# Tuning a minibinder against an ArsR family regulator

The target, an ArsR family transcriptional regulator from Actinomycetes: MTDTEDRVAALEAAVEQLRSAVASDRGPREASPGDTPANTPDVSDGDGPPEREGDDDRFWMLQGLRDRHPEGAVGFSGHLRLPAGEARWQWGRLTDDLLADDWTRGATALAALGHPVRLAILQHVLTGTTTTAALAESDGLGTTGQLHHHLRALVAAGWLASAGRGRYSVPPHRIVPLLVVVSATLTA

The starting binder, 68 residues long: HEDRNYVFEFNQFQDDYTVRASDDGGNELRAYYNPKTRLFRVEQAGRVMYVTEDEVHELVHEMWRAAQ

Computed backbone of the complex, before any changes:
Amino acid sequence: MTDTEDRVAALEAAVEQLRSAVASDRGPREASPGDTPANTPDVSDGDGPPEREGDDDRFWMLQGLRDRHPEGAVGFSGHLRLPAGEARWQWGRLTDDLLADDWTRGATALAALGHPVRLAILQHVLTGTTTTAALAESDGLGTTGQLHHHLRALVAAGWLASAGRGRYSVPPHRIVPLLVVVSATLTA
Amino acid sequence: HEDRNYVFEFNQFQDDYTVRASDDGGNELRAYYNPKTRLFRVEQAGRVMYVTEDEVHELVHEMWRAAQ
């Protein structure tokens, strides 16, 4: 029970951090002339364009969402270079639609990721260790029987697919989402 | 074949769900979602099919496996 709730809470926290960054982009409101130190130069002095006009390119992803969906949206994307080629993936939902959706449909997929051995397997597969035999040679993945159990669970949850002859891959449509979920739960 | 270039592209924004996959051998797949029918119109090898989302993922995965 608590493992799934912890992962959902972490994802919600990451979304809130993104929403706070969007609100901070509107922060020039709080620096209104009435409360701003009188000596602070105005952007009209030619000190570069305002933040929301894209003079700081580090917010390019957020600006695209705000420009297209001022009512609020959540999105993520990935561009990966793989040995077999390029994978490009993007996803997005309007915030109100996402909040109204049935989140319990994700419970099985999230629960499957709540095991350190399964995360290690997925990391091995994404970095090129793709056969049961090769995985069995890695430290920390348990006995052969335990490894097969974890592989079956990951396949049943849709994070792995069999590619024949004891070989596994992460389905292409799941690669970027997996990285996003893992990233959202990691702390330094 | 080290020179193969496979491009797998997935877009899902609200009801705009588009999948494209291609390789350097002339194999190409394009899939476009219709939210009214909840089916994808898939164009592949000069043919058009109407399939479920899971079937699109299977078609793309088969192309992906061939690239491994």
């Amino acid at each position: 029970m608590t493992d799934t709730e912890d992962r959902v809470a972490a994802l919600e926290a990451a979304v809130e951090q993104l929403r706070s960054a969007v609100a901070s982009d509107r922060g020039p409101r709080e620096a209104s002339p009435g409360d701003t130190p009188a000596n602070t130069p105005d952007v009209s002095d030619g000190d570069g364009p305002p933040e929301r006009e894209g003079d700081d390119d580090r917010f390019w992803m957020l600006q695209g969402l705000r420009d297209r969906h001022p009512e609020g949206a959540v999105g993520f994307s990935g561009h990966l270079r793989l040995p077999a080629g390029e994978a490009r993936w993007q996803w997005g939902r309007l915030t109100d639609d996402l909040l109204a959706d049935d989140w319990t449909r994700g419970a099985t997929a999230l629960a499957a990721l709540g095991h350190p051995v399964r995360l290690a397997i997925l990391q091995h597969v994404l970095t090129g260790t793709t056969t049961t035999a090769a995985l069995a040679e890695s430290d920390g993945l348990g006995t052969t029987g335990q490894l097969h159990h974890h592989l079956r669970a990951l396949v049943a949850a849709g994070w792995l697919a069999s590619a024949g002859r004891g070989r596994y891959s992460v389905p292409p449509h799941r690669i970027v989402p997996l990285l996003v979920v893992v990233s959202a739960t990691l702390t330094a | 074949h080290e020179d193969r270039n496979y491009v797998f592209e997935f877009n899902q924004f609200q009801d705009d769900y588009t999948v494209r996959a291609s390789d350097d051998g002339g194999n190409e797949l394009r899939a476009y979602y219709n939210p009214k029918t909840r089916l994808f119109r898939v164009e592949q090898a000069g043919r058009v099919m109407y399939v479920t989302e899971d079937e699109v993922h299977e078609l793309v995965h088969e192309m992906w496996r061939a690239a491994q």

The binder's first strand pairs with a target strand through backbone hydrogen bonds to Glu86, Arg88, Gln90 and Gly92. Alongside it, the binder's helix rests on the target's Pro172, His173 and Ile175.

Every structure and binding outcome here comes from prediction, not measurement. Each design mutates the best design so far, and its mutations carry forward only if it ranks higher.

## 1. Q12I and V60Y

Binder Gln12 pairs with the target strand and lies against its Trp91, while binder Val60 touches target Pro172. Placed in the starting design, these mutations shift predicted binding unfavorably. No reliable complex emerges, so contacts cannot show which is responsible.

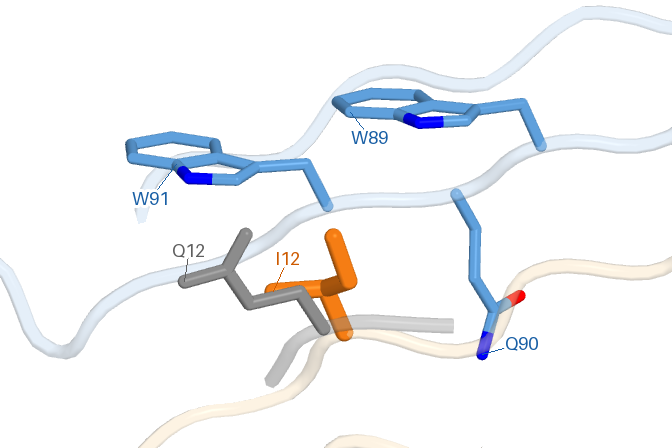
Q12I overlaid on the earlier pose near target Trp89, Gln90 and Trp91, with the old side chain gray, the new one orange and the target blue. Only one of the repeated predictions is pictured each time, with dashes for its possible hydrogen bonds; the text counts only contacts that most of the models share.

## 2. F10L

Binder Phe10 sits against target Trp89, Pro172 and His173. Against the starting design, F10L ties on predicted affinity. Leucine keeps the strand pairing but, of those three, reaches only Trp89. Binder Phe8 now meets target His173, which may compensate.

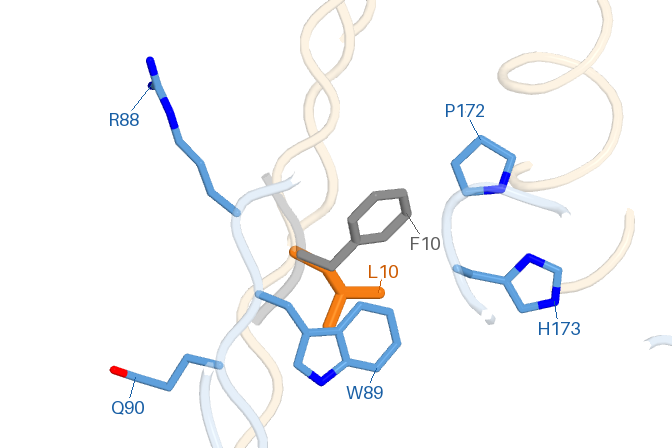
F10L among target Trp89, Pro172 and His173.

## 3. Q12I

Binder Gln12, the neighbor of target Trp91, now changes alone. Modeling suggests that the binder retains its affinity. Isoleucine preserves the backbone bonds and touches both target Trp89 and Trp91. This implicates V60Y, alone or in combination, in design 1, perhaps because tyrosine crowds target Pro172.

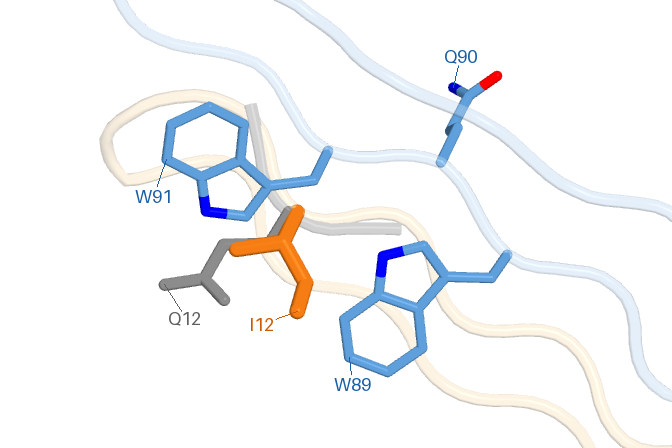
Q12I beside target Trp89, Gln90 and Trp91.

## 4. Y6I and H61N

Binder Tyr6 pairs with the backbone of target Glu86, and binder His61 hydrogen-bonds to target Ser169 while touching Pro172. Predicted binding is essentially unaffected. Ile6 adds a backbone bond to target Ala84, and Asn61 trades the histidine's contacts for target Pro171. Gains and losses may cancel.

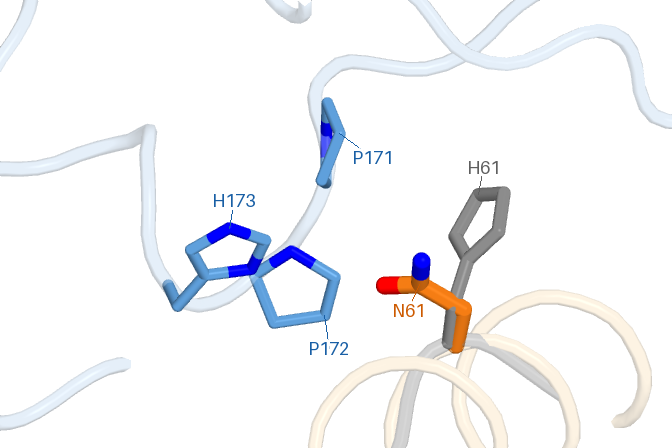
H61N near target Pro171, Pro172 and His173.

## 5. R4N and E9Y

Binder Arg4, in a loop, has no lasting partner, whereas Glu9 forms a salt bridge with target Arg88. According to the prediction, this variant binds about as well as the start. Asn4 hydrogen-bonds to the backbone of target Ala84 and Tyr9 to target Gln90, possibly offsetting the loss of the salt bridge and some strand pairing.

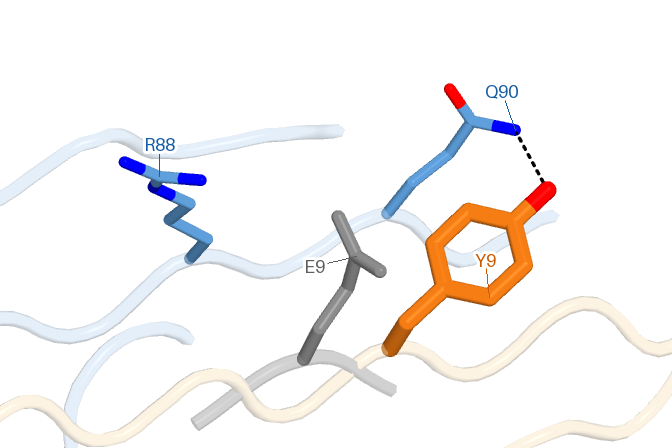
E9Y with target Arg88 and Gln90.

## 6. Y6L and H57D

Binder Tyr6 pairs with target Glu86, and His57, on the binder's helix, leans on target His173. With both replaced, the binder is expected to bind more loosely. The model finds no dependable pose. A short, charged aspartate may cover His173 poorly, but neither mutation is tested alone.

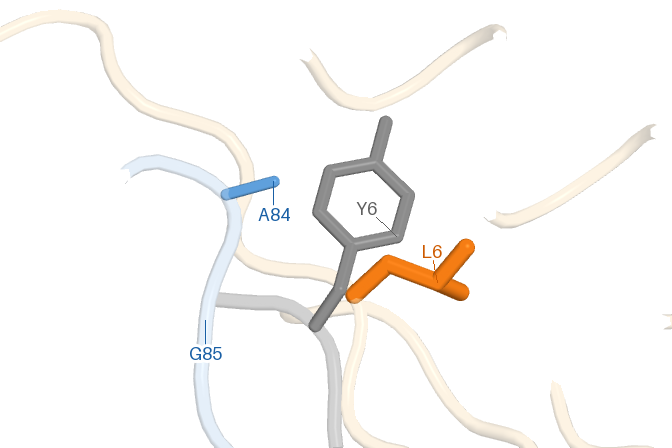
Y6L overlaid on the earlier pose near target Ala84 and Gly85.

## 7. Q68V

The binder's last residue, Gln68, only grazes target Ala84. Q68V leaves predicted binding about where it was. Valine finds no stable contact, so this position probably contributes little in the starting pose.

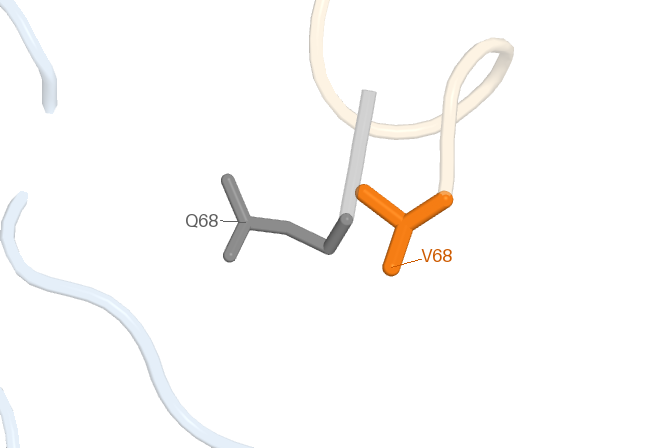
Q68V, with no target residue close enough to draw.

## 8. Y6I and F8V

Both binder aromatics pair with the backbone of target Glu86, and Phe8 also bonds to target Arg88 and touches Ala87. Against the start, this variant wins on predicted affinity and becomes the best design so far.

Those contacts persist as the pose adjusts, bringing binder Val7, His61 and Trp64 against target Arg88, Pro171 and Gly85, respectively. Binder Asn11 lets go of target Gln90. Isoleucine and valine are beta-branched residues that favor strands, and their smaller size may let the helix settle closer. Neither can be credited alone.

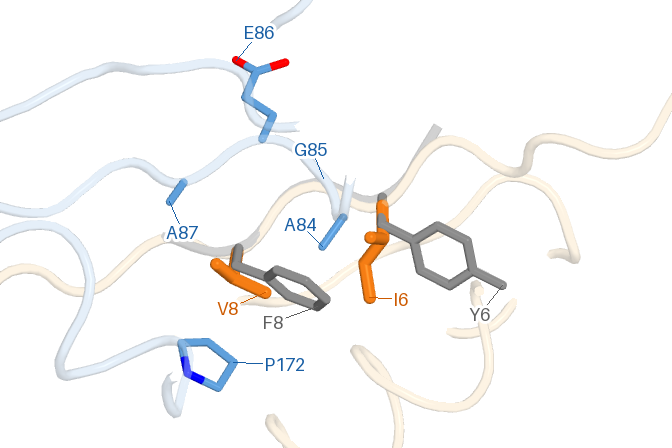
Y6I and F8V along target Ala84 to Ala87, near Pro172.

## 9. Q14W and W64I

Binder Gln14, just past the first strand, hydrogen-bonds to target Gly92, Arg93, Leu94 and Asp97. Binder Trp64 spans target Ala84 to Glu86, Pro172 and Ile175. Modeling suggests a large loss of affinity, with no trustworthy pose. Removing a polar network and a broad packing surface together probably costs too much.

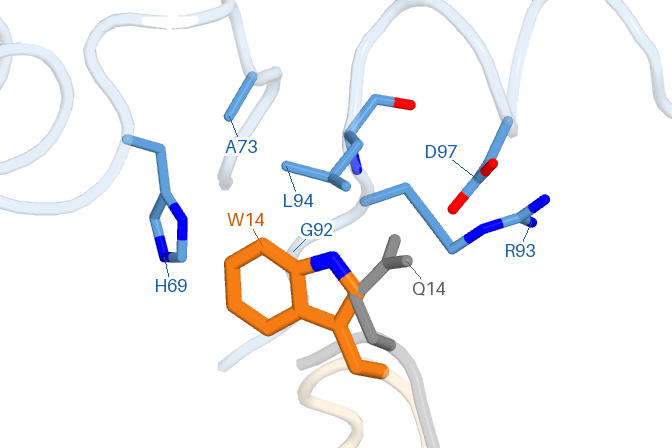
Q14W near target Gly92, Arg93, Leu94 and Asp97.

## 10. Q12N and W64S

This design shortens binder Gln12, beside target Trp91, and removes the Trp64 ring from target Pro172 and its surroundings. Predicted binding suffers badly. Asn12 keeps the old contacts and adds hydrogen bonds to target Arg93, although binder Gln14 loses its own bond there. Ser64 merely brushes Pro172. Lost tryptophan packing is a plausible cause, shared with design 9 but never isolated.

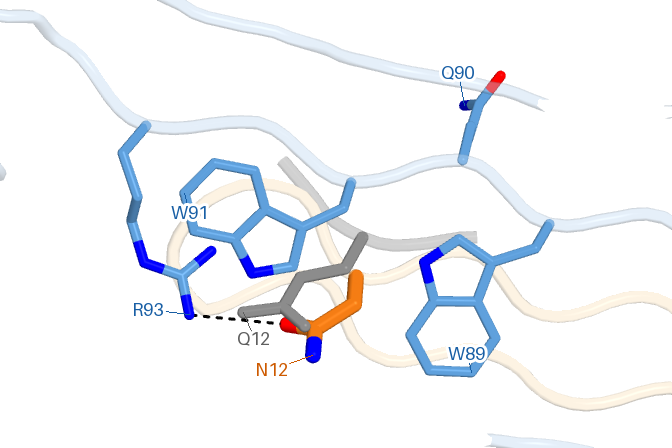
Q12N with target Trp89, Trp91 and Arg93.

## 11. H61T

Binder His61 bonds to target Ser169 and touches Pro171 and Pro172. The variant is predicted to bind much like the best design so far. Threonine keeps only Pro172, while binder Asn11 regains its bond to target Gln90. The Ser169 bond appears dispensable.

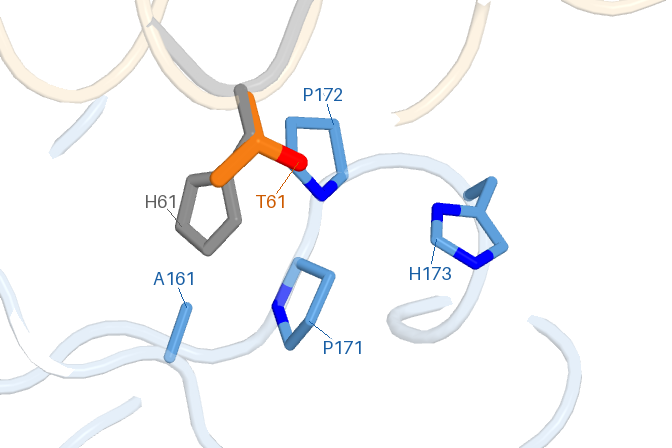
H61T near target Ala161, Pro171 and Pro172.

## 12. I6K

Binder Ile6 pairs with the backbone of target Glu86. Once lysine takes its place, the modeled binder holds on more loosely. The pairing survives, but binder Gln68 leaves target Ala84 and binder Phe13 leaves target Ala73. A flexible, charged side chain may support this strand's position less well.

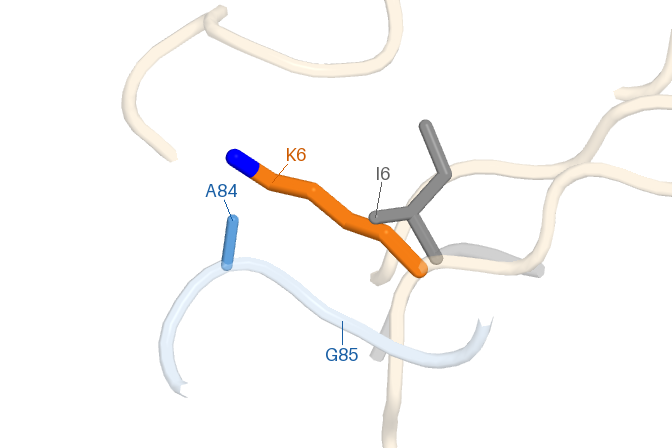
I6K beside target Ala84 and Gly85.

## 13. V8H

Binder Val8 lies against target Ala87, between backbone bonds to Glu86 and Arg88. Placed in the best design so far, V8H shifts predicted binding sharply for the worse, and no convincing complex forms. Since phenylalanine fits here in the starting design, histidine's polarity is a likelier problem than size alone.

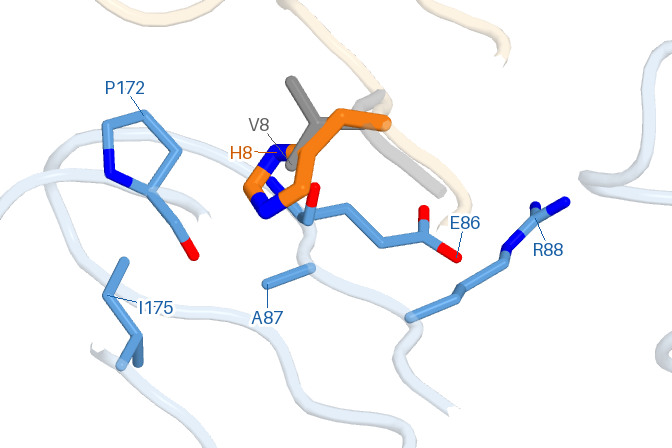
V8H overlaid on the earlier pose near target Ala87, Pro172 and Ile175.

## 14. F10I, H57Q and Q68L

Binder Phe10 touches target Trp89, Pro172 and His173, while binder His57 and Gln68 hydrogen-bond to target His173 and Ala84, respectively. Against the best design so far, the variant loses on predicted affinity. Gln57 preserves the histidine's contacts, but Ile10 misses Pro172 and Leu68 gives up the Ala84 bond. Either loss could contribute.

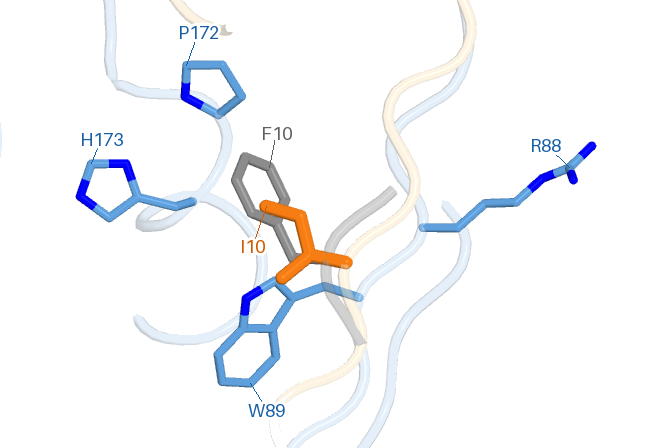
F10I among target Arg88, Trp89, Pro172 and His173.

## 15. D3K, H57L and R65V

Binder Asp3 has no regular partner, His57 bonds to target His173, and Arg65 rests on target Ala163. Modeling suggests a gain in affinity, and this becomes the best design so far.

Lys3 hydrogen-bonds to the backbone of target Pro83. Leu57 and Val65 keep their neighbors, now with nonpolar side chains that may be cheaper to bury. The shifted pose also gives binder Glu55 a salt bridge to target Arg7 and puts binder Met49 against target Ala14. The three mutations' contributions cannot be separated.

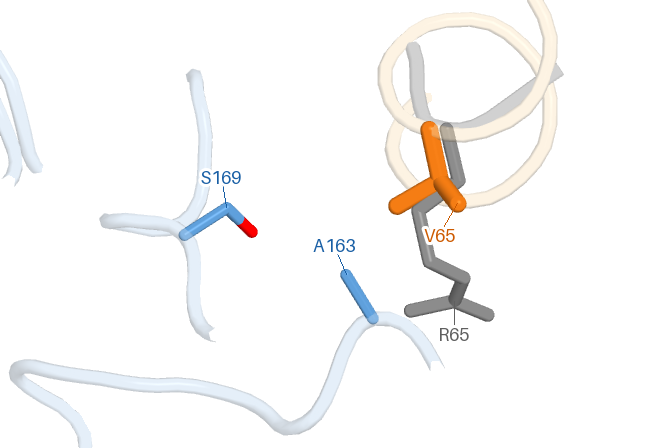
R65V near target Ala163 and Ser169.

## 16. R4E and T18A

Binder Arg4 now touches target Val22 and bonds to its backbone, while Thr18, on the binder's second strand, has no consistent contact. Predicted binding falls steeply. Neither new residue engages the target, and binder Val8 loses target Pro172. Glutamate cannot donate arginine's hydrogen bond, and alanine may weaken the binder's sheet, so either could matter.

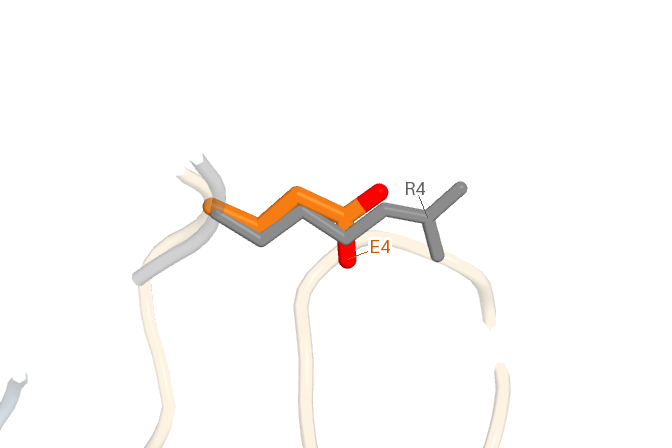
R4E, with no target residue close enough to draw.

## 17. R20Y

Binder Arg20, also on the second strand, only skims target Asp35. According to the prediction, R20Y binds better than the best design so far, and it is kept. Tyr20 makes no persistent target contact, though binder Phe13 gains target Arg93 and Leu94. The effect may be indirect, as the contacts do not fully explain it.

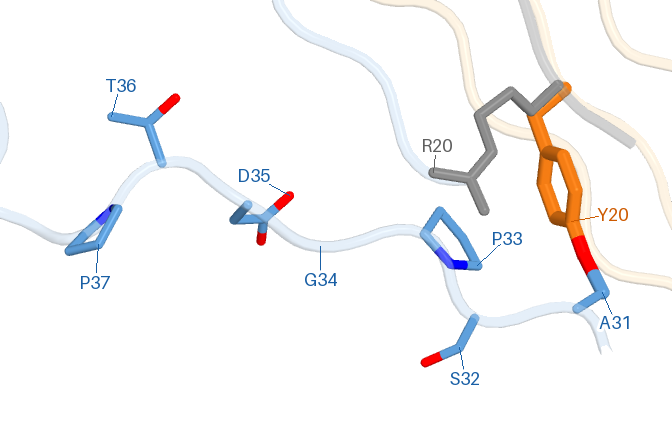
R20Y near the target stretch from Ala31 to Pro37.

## What this target wants

The best design overall is design 17, which carries D3K, Y6I, F8V, R20Y, H57L and R65V. Its interface is confidently modeled, and its predicted binding is far better than the start's.

Its sequence: HEKRNIVVEFNQFQDDYTVYASDDGGNELRAYYNPKTRLFRVEQAGRVMYVTEDEVLELVHEMWVAAQ

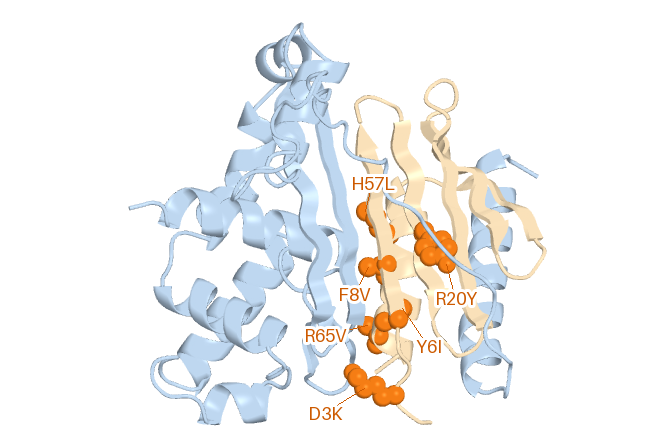
The final complex, with the target pale blue, the binder pale orange and side chains that differ from the start as orange spheres.

The predictions favor backbone pairing from binder positions 6 to 14 along target Glu86 to Gly92. The preferred strand has beta-branched, nonpolar residues at 6 and 8 and a hydrophobic side chain at 10 against target Trp89. It ends in Gln14, which hydrogen-bonds to target Arg93 and Asp97.

On the binder's helix, they favor compact Val60 and broad Trp64 over target Pro172. Nonpolar residues at 57 and 65 do well in combination with Lys3, and tyrosine beats arginine at 20. Binder positions 12 and 61 tolerate isoleucine and threonine, respectively.

The clearest things to avoid in the binder are lysine at 6 and histidine at 8. Combined mutations also argue, less directly, against a bulky residue at 60, aspartate at 57, replacing Gln14 or Trp64, and pairing R4E with T18A.